Biochemist: Which surface of the target, a PilZ domain-containing protein from Terriglobus roseus, does this nanobody cover? Here are the sequences.

Target: MADKFQHEPAQPQIRLQGFTHSQHAVLLPRLTRAIDVAGGWVLRRRVLSATAVELSIELQFPALPEIYGALLGCGLQLTRDSHHALSERCNCSLHMRPRRGTSSYLLIRLEVHFRPEPIQPLDPTRP

Starting nanobody: QVQLVESGGGLVQAGGSLRLSCAASGFTLSEYAVYWYRQAPGKEREWVAAIGVISDRTEYADSVKGRFTISRDNAKNTVYLQMNSLKPEDTAVYYCYVRTERKYWGQGTQVTVSA

Co-folded model of the target and the binder:
Amino acid sequence: MADKFQHEPAQPQIRLQGFTHSQHAVLLPRLTRAIDVAGGWVLRRRVLSATAVELSIELQFPALPEIYGALLGCGLQLTRDSHHALSERCNCSLHMRPRRGTSSYLLIRLEVHFRPEPIQPLDPTRP
Amino acid sequence: QVQLVESGGGLVQAGGSLRLSCAASGFTLSEYAVYWYRQAPGKEREWVAAIGVISDRTEYADSVKGRFTISRDNAKNTVYLQMNSLKPEDTAVYYCYVRTERKYWGQGTQVTVSA
Repeated sequence: MADKFQHEPAQPQIRLQGFTHSQHAVLLPRLTRAIDVAGGWVLRRRVLSATAVELSIELQFPALPEIYGALLGCGLQLTRDSHHALSERCNCSLHMRPRRGTSSYLLIRLEVHFRPEPIQPLDPTRP
Repeated sequence: QVQLVESGGGLVQAGGSLRLSCAASGFTLSEYAVYWYRQAPGKEREWVAAIGVISDRTEYADSVKGRFTISRDNAKNTVYLQMNSLKPEDTAVYYCYVRTERKYWGQGTQVTVSA
């Protein structure tokens, strides 16, 4: 074996960011289940802060549109750059040529930011 | 250094039990989905069991369902494979495995089940 850590595989990475007003204890299990159903697999959950986690998700490239739908269906609000990255990669999956012996796996690193609901301003008609 | 070390293998009679351990150093196993694979001589490595990262959901290959149980002890940074009702067909080198951007395999532990 050439290296204990095995050098990184050739699979591409996509970095995504999104936020939610859902509680992390509600969203993360729902999101994981939706990802599993969509043909993805959560490899790692890393705590970034008190209000943010990172999920590492592996999928075969053709499953990317289903994964995109799963993220949206769980109510995760993705950044504009994240939407662009996903849309661009989904277009590529429709036009890819088969390559013998080439892995078509992707690794997504998704940051989920948990935000509280905005506090409504005091109503001046209330005591 | 990041390491996965399997232990608990050995020679056992058919119908017996063994518990394999996978101890991690250099990273925190509770952050990862963890997998057991096995490889019999002359055969391809095959998946056996997995334990998830968020809900500790467990999954098993059909050939081991009901006989094997994967579990984790986060305080010991260790994952276990309890193997009951062992059969000669279970003879293999057993590997634990973690994958993110990199693939981490343990060195393997031999399990031999005699008739």

Structural biologist: Mainly the strand region from target W41 to R45, which mixes hydrophobic side chains with arginines, plus neighbouring strands, a helix and part of the N-terminal loop. Numbering is sequential along each chain, without an antibody scheme. All structures here are models, and every effect on binding is predicted by scoring them, not measured.

Biochemist: With the starting nanobody as the reference, what does A33W in CDR1 do?

Structural biologist: Computed binding goes down sharply. Binder A33 rests against target L43, and their backbones share a hydrogen bond. The tryptophan variant has no reliable pose, so I can only infer that its bulk prevents this close approach. Alanine stays.

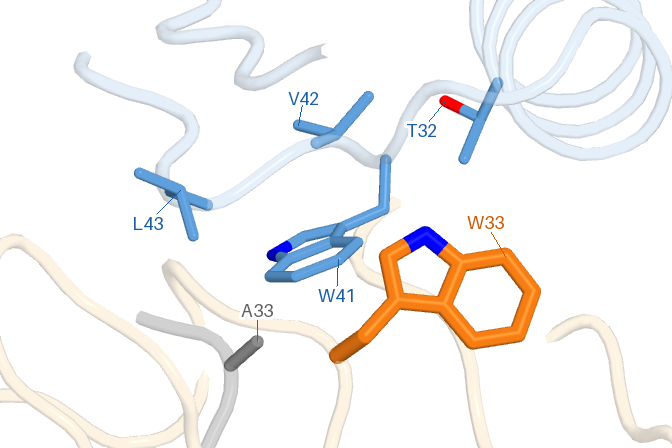
A33W beside target W41, V42 and L43, with the old side chain gray, the new one orange and target residues blue. Each close-up shows one of several predicted models, with close polar atoms joined by dashes; only those that persist from model to model count as bonds in the text.

Biochemist: What about Y32V in CDR1 together with R99H in CDR3?

Structural biologist: That pair ranks far lower and is dropped. Binder Y32 lies against target R44 and hydrogen-bonds to it, while binder R99 contacts target L43 and forms a salt bridge with E58. Both replacements are shorter, and histidine is mostly neutral. The variant cannot be placed with confidence, and neither mutation can be blamed individually.

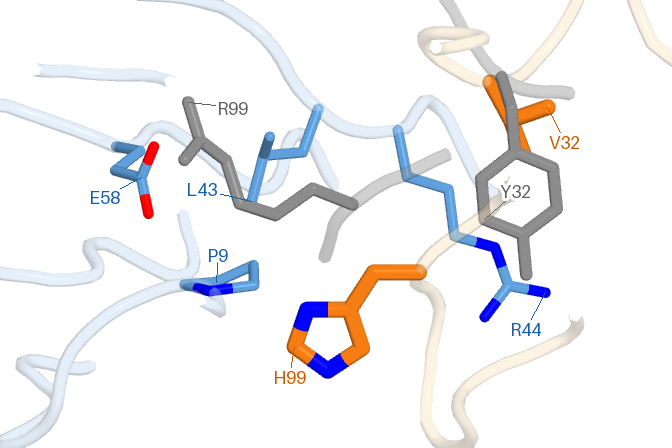
Y32V and R99H with target L43, R44 and E58.

Biochemist: And E101Y, in CDR3?

Structural biologist: It is predicted to diminish binding greatly. Binder E101 sits against target L107 and R109, pairing with the arginine's positive charge. Tyrosine cannot make that salt bridge, which may be why no dependable pose emerges. The glutamate remains.

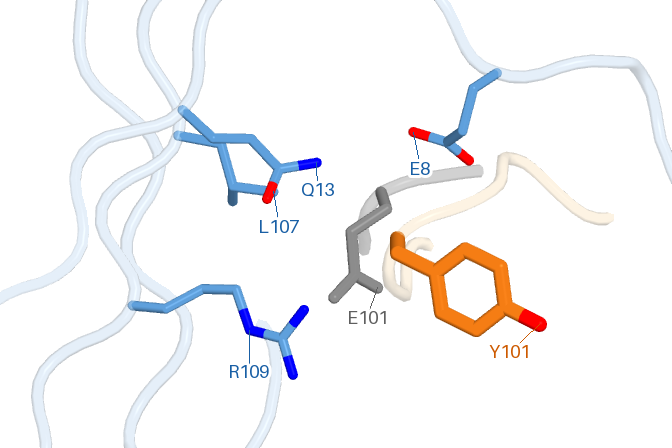
E101Y laid onto the reference pose, near target L107 and R109.

Biochemist: How does R99S fare?

Structural biologist: It is inferior by the score, so the reference stands. Serine has neither the charge to pair with target E58 nor the length to cover L43 as arginine does. That is a plausible cost, although the variant's placement is uncertain.

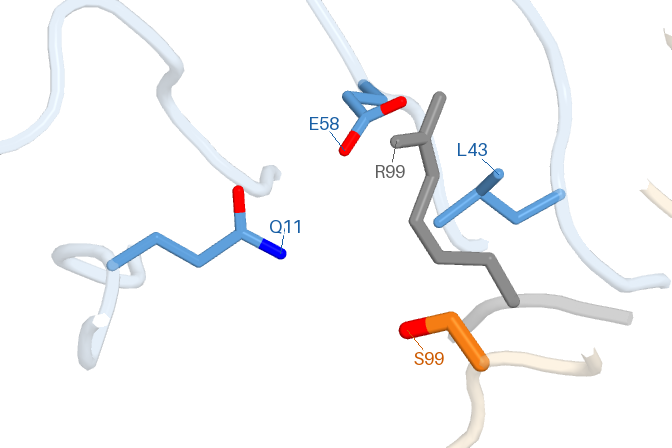
R99S with target Q11, L43 and E58.

Biochemist: And R99W, a large side chain at the same position?

Structural biologist: The modelled interaction gets much weaker, with no trustworthy pose. Tryptophan offers hydrophobic surface for target L43 but no charge for E58. Size alone apparently cannot replace arginine, which stays.

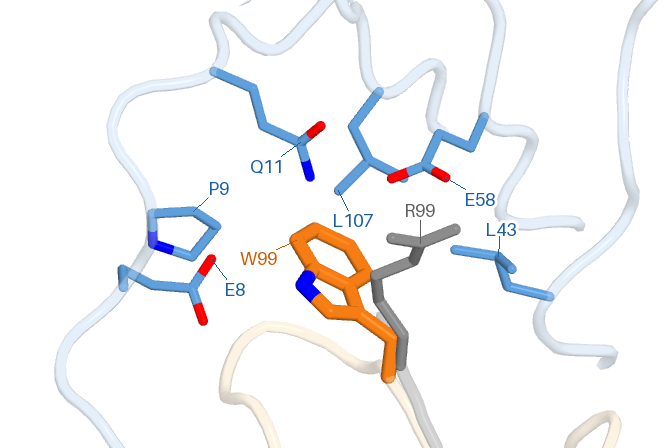
R99W superimposed on the reference pose, with target L43, E58 and L107.

Biochemist: What happens with T100I, next door?

Structural biologist: It ranks far lower and is set aside. Binder T100 nestles against target R44. Isoleucine keeps the branched shape but trades the hydroxyl for more hydrocarbon, probably a poor match for a charged neighbour. The models give no firm pose to check that against.

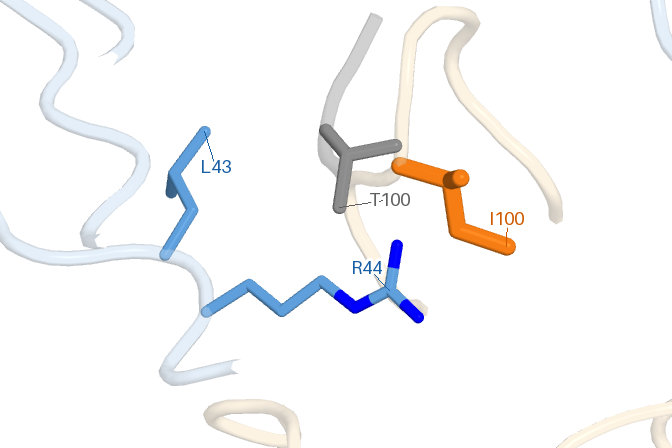
T100I placed on the reference pose, beside target L43 and R44.

Biochemist: In CDR2, what is the effect of V53Y?

Structural biologist: Computed binding drops steeply. Binder V53 fits against target V42 and R44, whose side chains share one face of the strand. An aromatic ring may be too large there, though the variant's position is unresolved. Valine is retained.

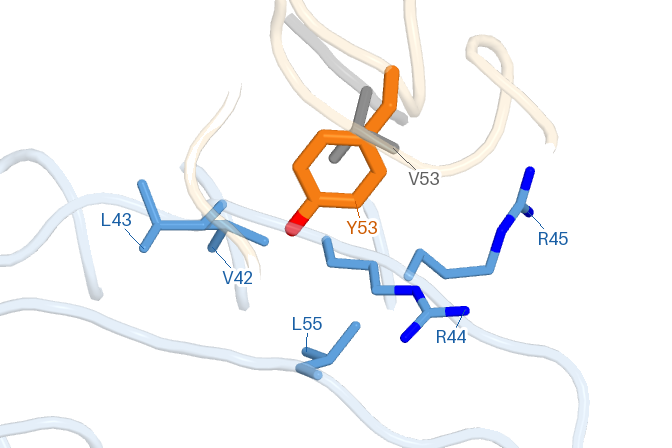
V53Y overlaid on the reference pose, with target V42, R44 and L55.

Biochemist: How about Y35R, at the end of CDR1?

Structural biologist: It is far inferior by the score and is discarded. Binder Y35 leans on target W41 and hydrogen-bonds to it. Arginine replaces the ring with a flexible, charged chain, which presumably suits this hydrophobic patch badly. No convincing pose is found.

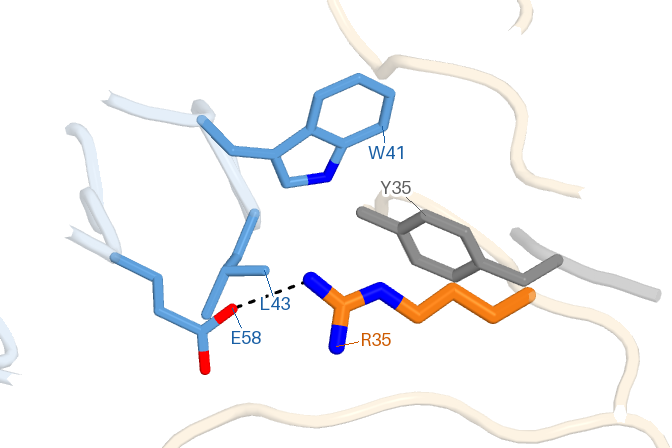
Y35R with target W41, L43 and E58.

Biochemist: What does the charge reversal R99D give?

Structural biologist: A much weaker modelled interaction, so arginine stays. The salt bridge to target E58 would become an encounter between negative charges. The pose is uncertain, but as with serine and tryptophan, losing the long, positive side chain is the likely problem.

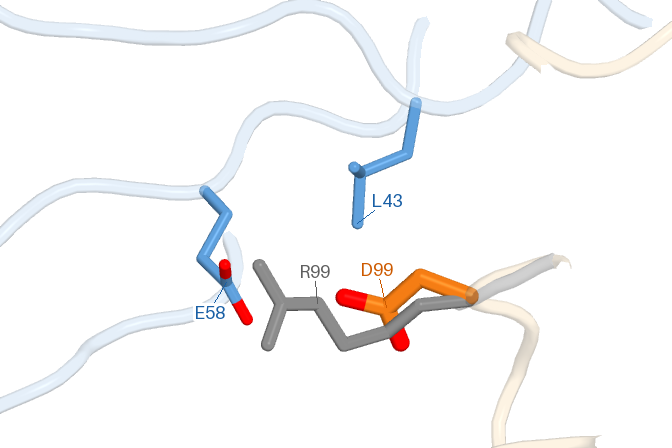
R99D set onto the reference pose, near target L43 and E58.

Biochemist: And V53M?

Structural biologist: It is predicted to diminish binding substantially, and the reference is unchanged. Methionine is hydrophobic like valine, but longer and unbranched, and it yields no reliable pose. Taken with tyrosine, this suggests that the spot against target V42 and R44 prefers something compact.

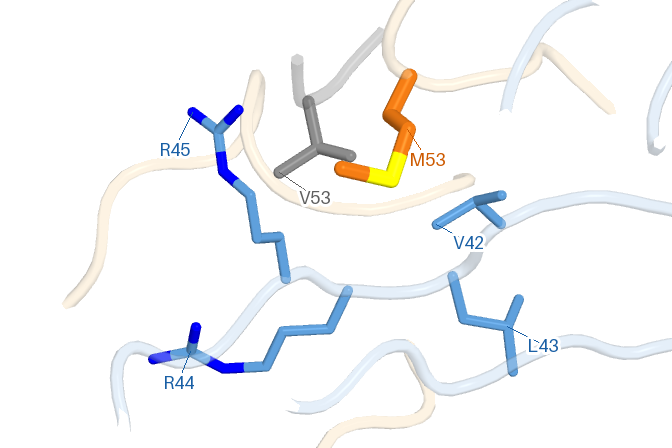
V53M with target V42, R44 and R45.

Biochemist: What about Y35F, which removes just a hydroxyl?

Structural biologist: Computed binding goes up sharply, and this becomes the reference. Binder Y35 had both packing and a hydrogen bond with target W41, whereas F35 settles against target F5 and L43. Binder framework residues R45 and W47 gain backbone hydrogen bonds with target Q6, while binder E101 loses its packing on target R109. My inference is that a wholly nonpolar ring fits better among these hydrophobic side chains.

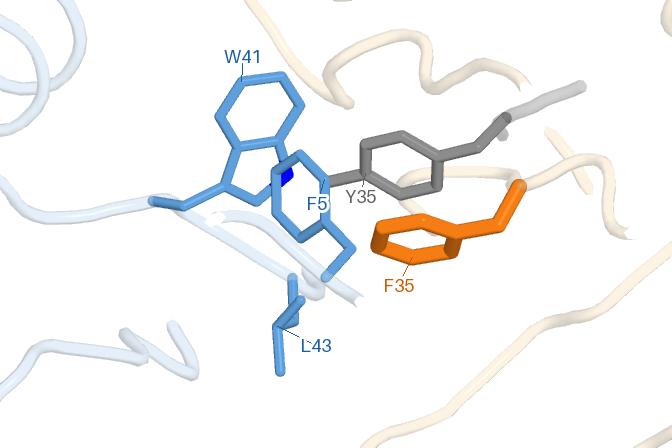
Y35F with target F5, W41 and L43.

Biochemist: From there, what do G52P and S55A in CDR2 do together?

Structural biologist: The pair ranks lower and is not kept. Binder G52 only grazes target W41, as binder S55 does target T32, and neither replacement holds a lasting contact. Binder F35 picks up target W41, but the hydrogen bonds to target Q6 disappear, as does the packing of binder R57 on target D36. Proline might distort the loop, though this step cannot separate the mutations.

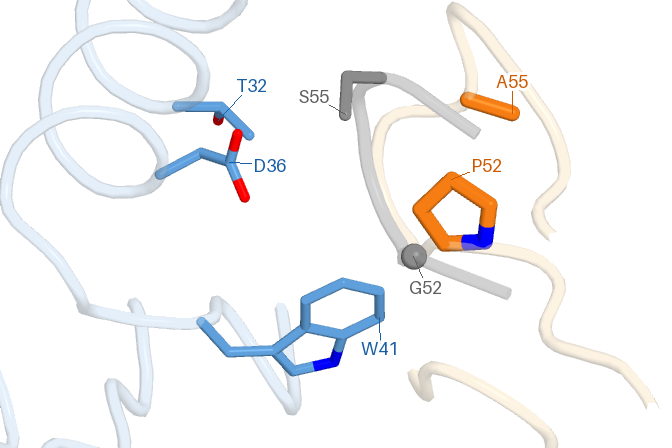
G52P and S55A with target T32, D36 and W41.

Biochemist: And E59W in CDR2 combined with R99N?

Structural biologist: The modelled interaction gets far weaker, so both are dropped. In the reference, binder E59 touches target W41 and forms a salt bridge with K4, while binder R99 pairs with target E58. Both charges are removed, and no secure pose results. Earlier steps make R99N a suspect, leaving the effect of E59W unknown.

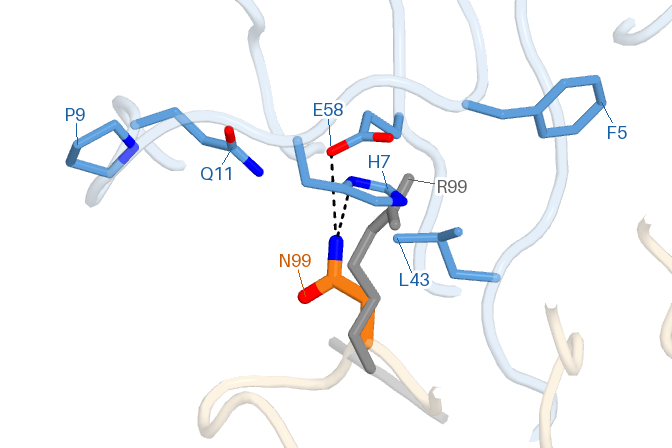
R99N with target F5, L43 and E58.

Biochemist: How does T100D do?

Structural biologist: It is predicted to boost binding and is carried into the reference. Aspartate keeps threonine's contact with target R44 and adds a salt bridge to it. That seems to outweigh losing the hydrogen bonds to target Q6 and the contact of binder K103 with target P9. Together with the isoleucine result, it suggests this position favors a polar, preferably acidic, partner for the arginine.

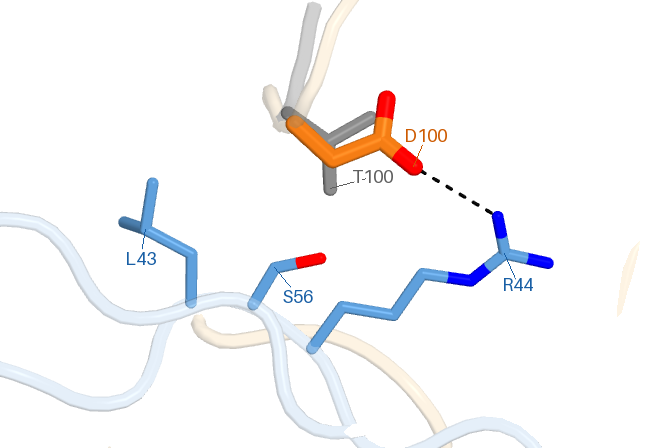
T100D with target L43, R44 and S56.

Biochemist: What about R99G with E101K?

Structural biologist: Computed binding falls a long way, and neither is adopted. Glycine removes the side chain that reaches target L43 and E58. Lysine puts a positive charge where binder E101 forms salt bridges with target R15 and R109. Either could be responsible, and the variant has no well-defined pose.

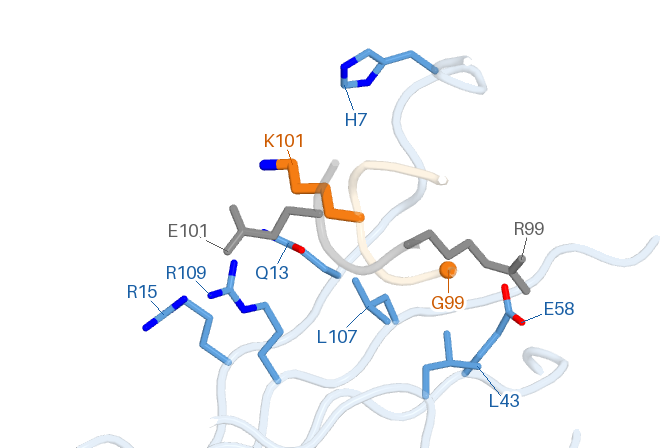
R99G and E101K with target R15, L43, E58 and R109.

Biochemist: Back in CDR1, what comes of Y32W plus A33S?

Structural biologist: The pair is superior by the score and becomes the reference. Binder W32 still lies against target R44, though without tyrosine's hydrogen bond. Binder S33 keeps alanine's packing on target W41 and L43 and the backbone bond to L43, and adds hydrogen bonds to target W41 and the V42 backbone. Elsewhere, binder R45 regains its bond to target Q6, and binder E31 loses its salt bridge with target R44. Serine seems small enough to fit while adding polar contacts, but the credit belongs to the pair.

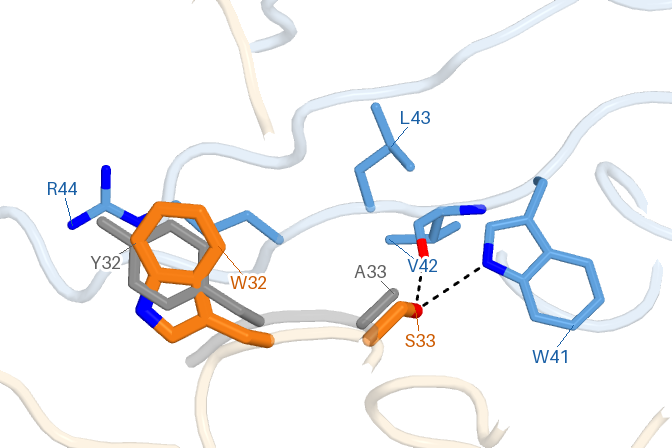
Y32W and A33S with target W41, V42, L43 and R44.

Biochemist: And S33G together with F35Y?

Structural biologist: That ranks much lower, so the reference holds. Binder G33 retains only the backbone bond to target L43, giving up serine's packing and other hydrogen bonds. Binder Y35 still touches target F5, but exchanges L43 for packing and a hydrogen bond with W41. This agrees with the earlier preference for phenylalanine, although the stripped side chain at 33 may contribute too.

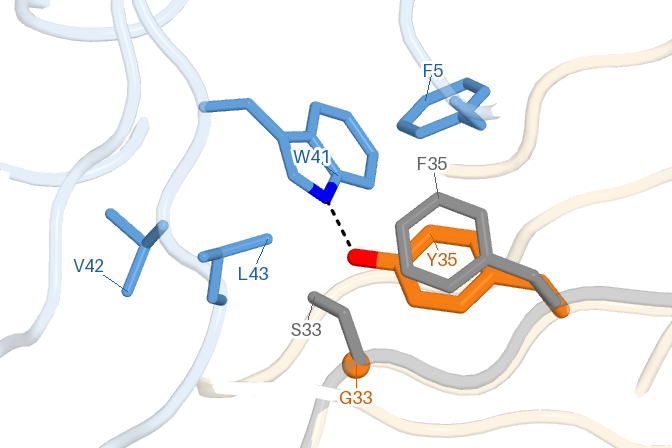
S33G and F35Y with target F5, W41, V42 and L43.

Biochemist: Which design comes out best overall?

Structural biologist: The one carrying Y32W, A33S, Y35F and T100D. It ranks far above the start, and its interface is predicted with confidence.

Final nanobody: QVQLVESGGGLVQAGGSLRLSCAASGFTLSEWSVFWYRQAPGKEREWVAAIGVISDRTEYADSVKGRFTISRDNAKNTVYLQMNSLKPEDTAVYYCYVRDERKYWGQGTQVTVSA

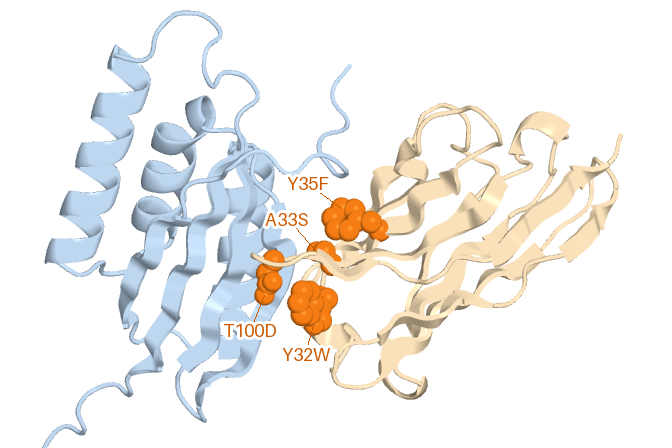
The final complex, with the target pale blue, the binder pale orange and side chains that differ from the start as orange spheres.

Biochemist: So what does this target want from a binder?

Structural biologist: The predictions favor a close fit along target W41 to R45, held by backbone hydrogen bonds from binder positions 31 and 33. They favor a small side chain at binder 33, with serine alongside an aromatic at 32 that covers target R44. Binder 35 suits a nonpolar ring against target F5 and L43, and binder 53 a compact valine against target V42 and R44.

Around that core, they favor matched charges: binder R99 with target E58, binder D100 with target R44, and binder E101 with target R109. Binder I54 against the target helix and binder R57 paired with target D36 also contribute contacts, though neither is varied here.

In the binder, the predictions argue against bulk at 33 or 53, a hydroxyl or positive charge at 35, a hydrophobic replacement at 100, and giving up the arginine at 99 or the acid at 101.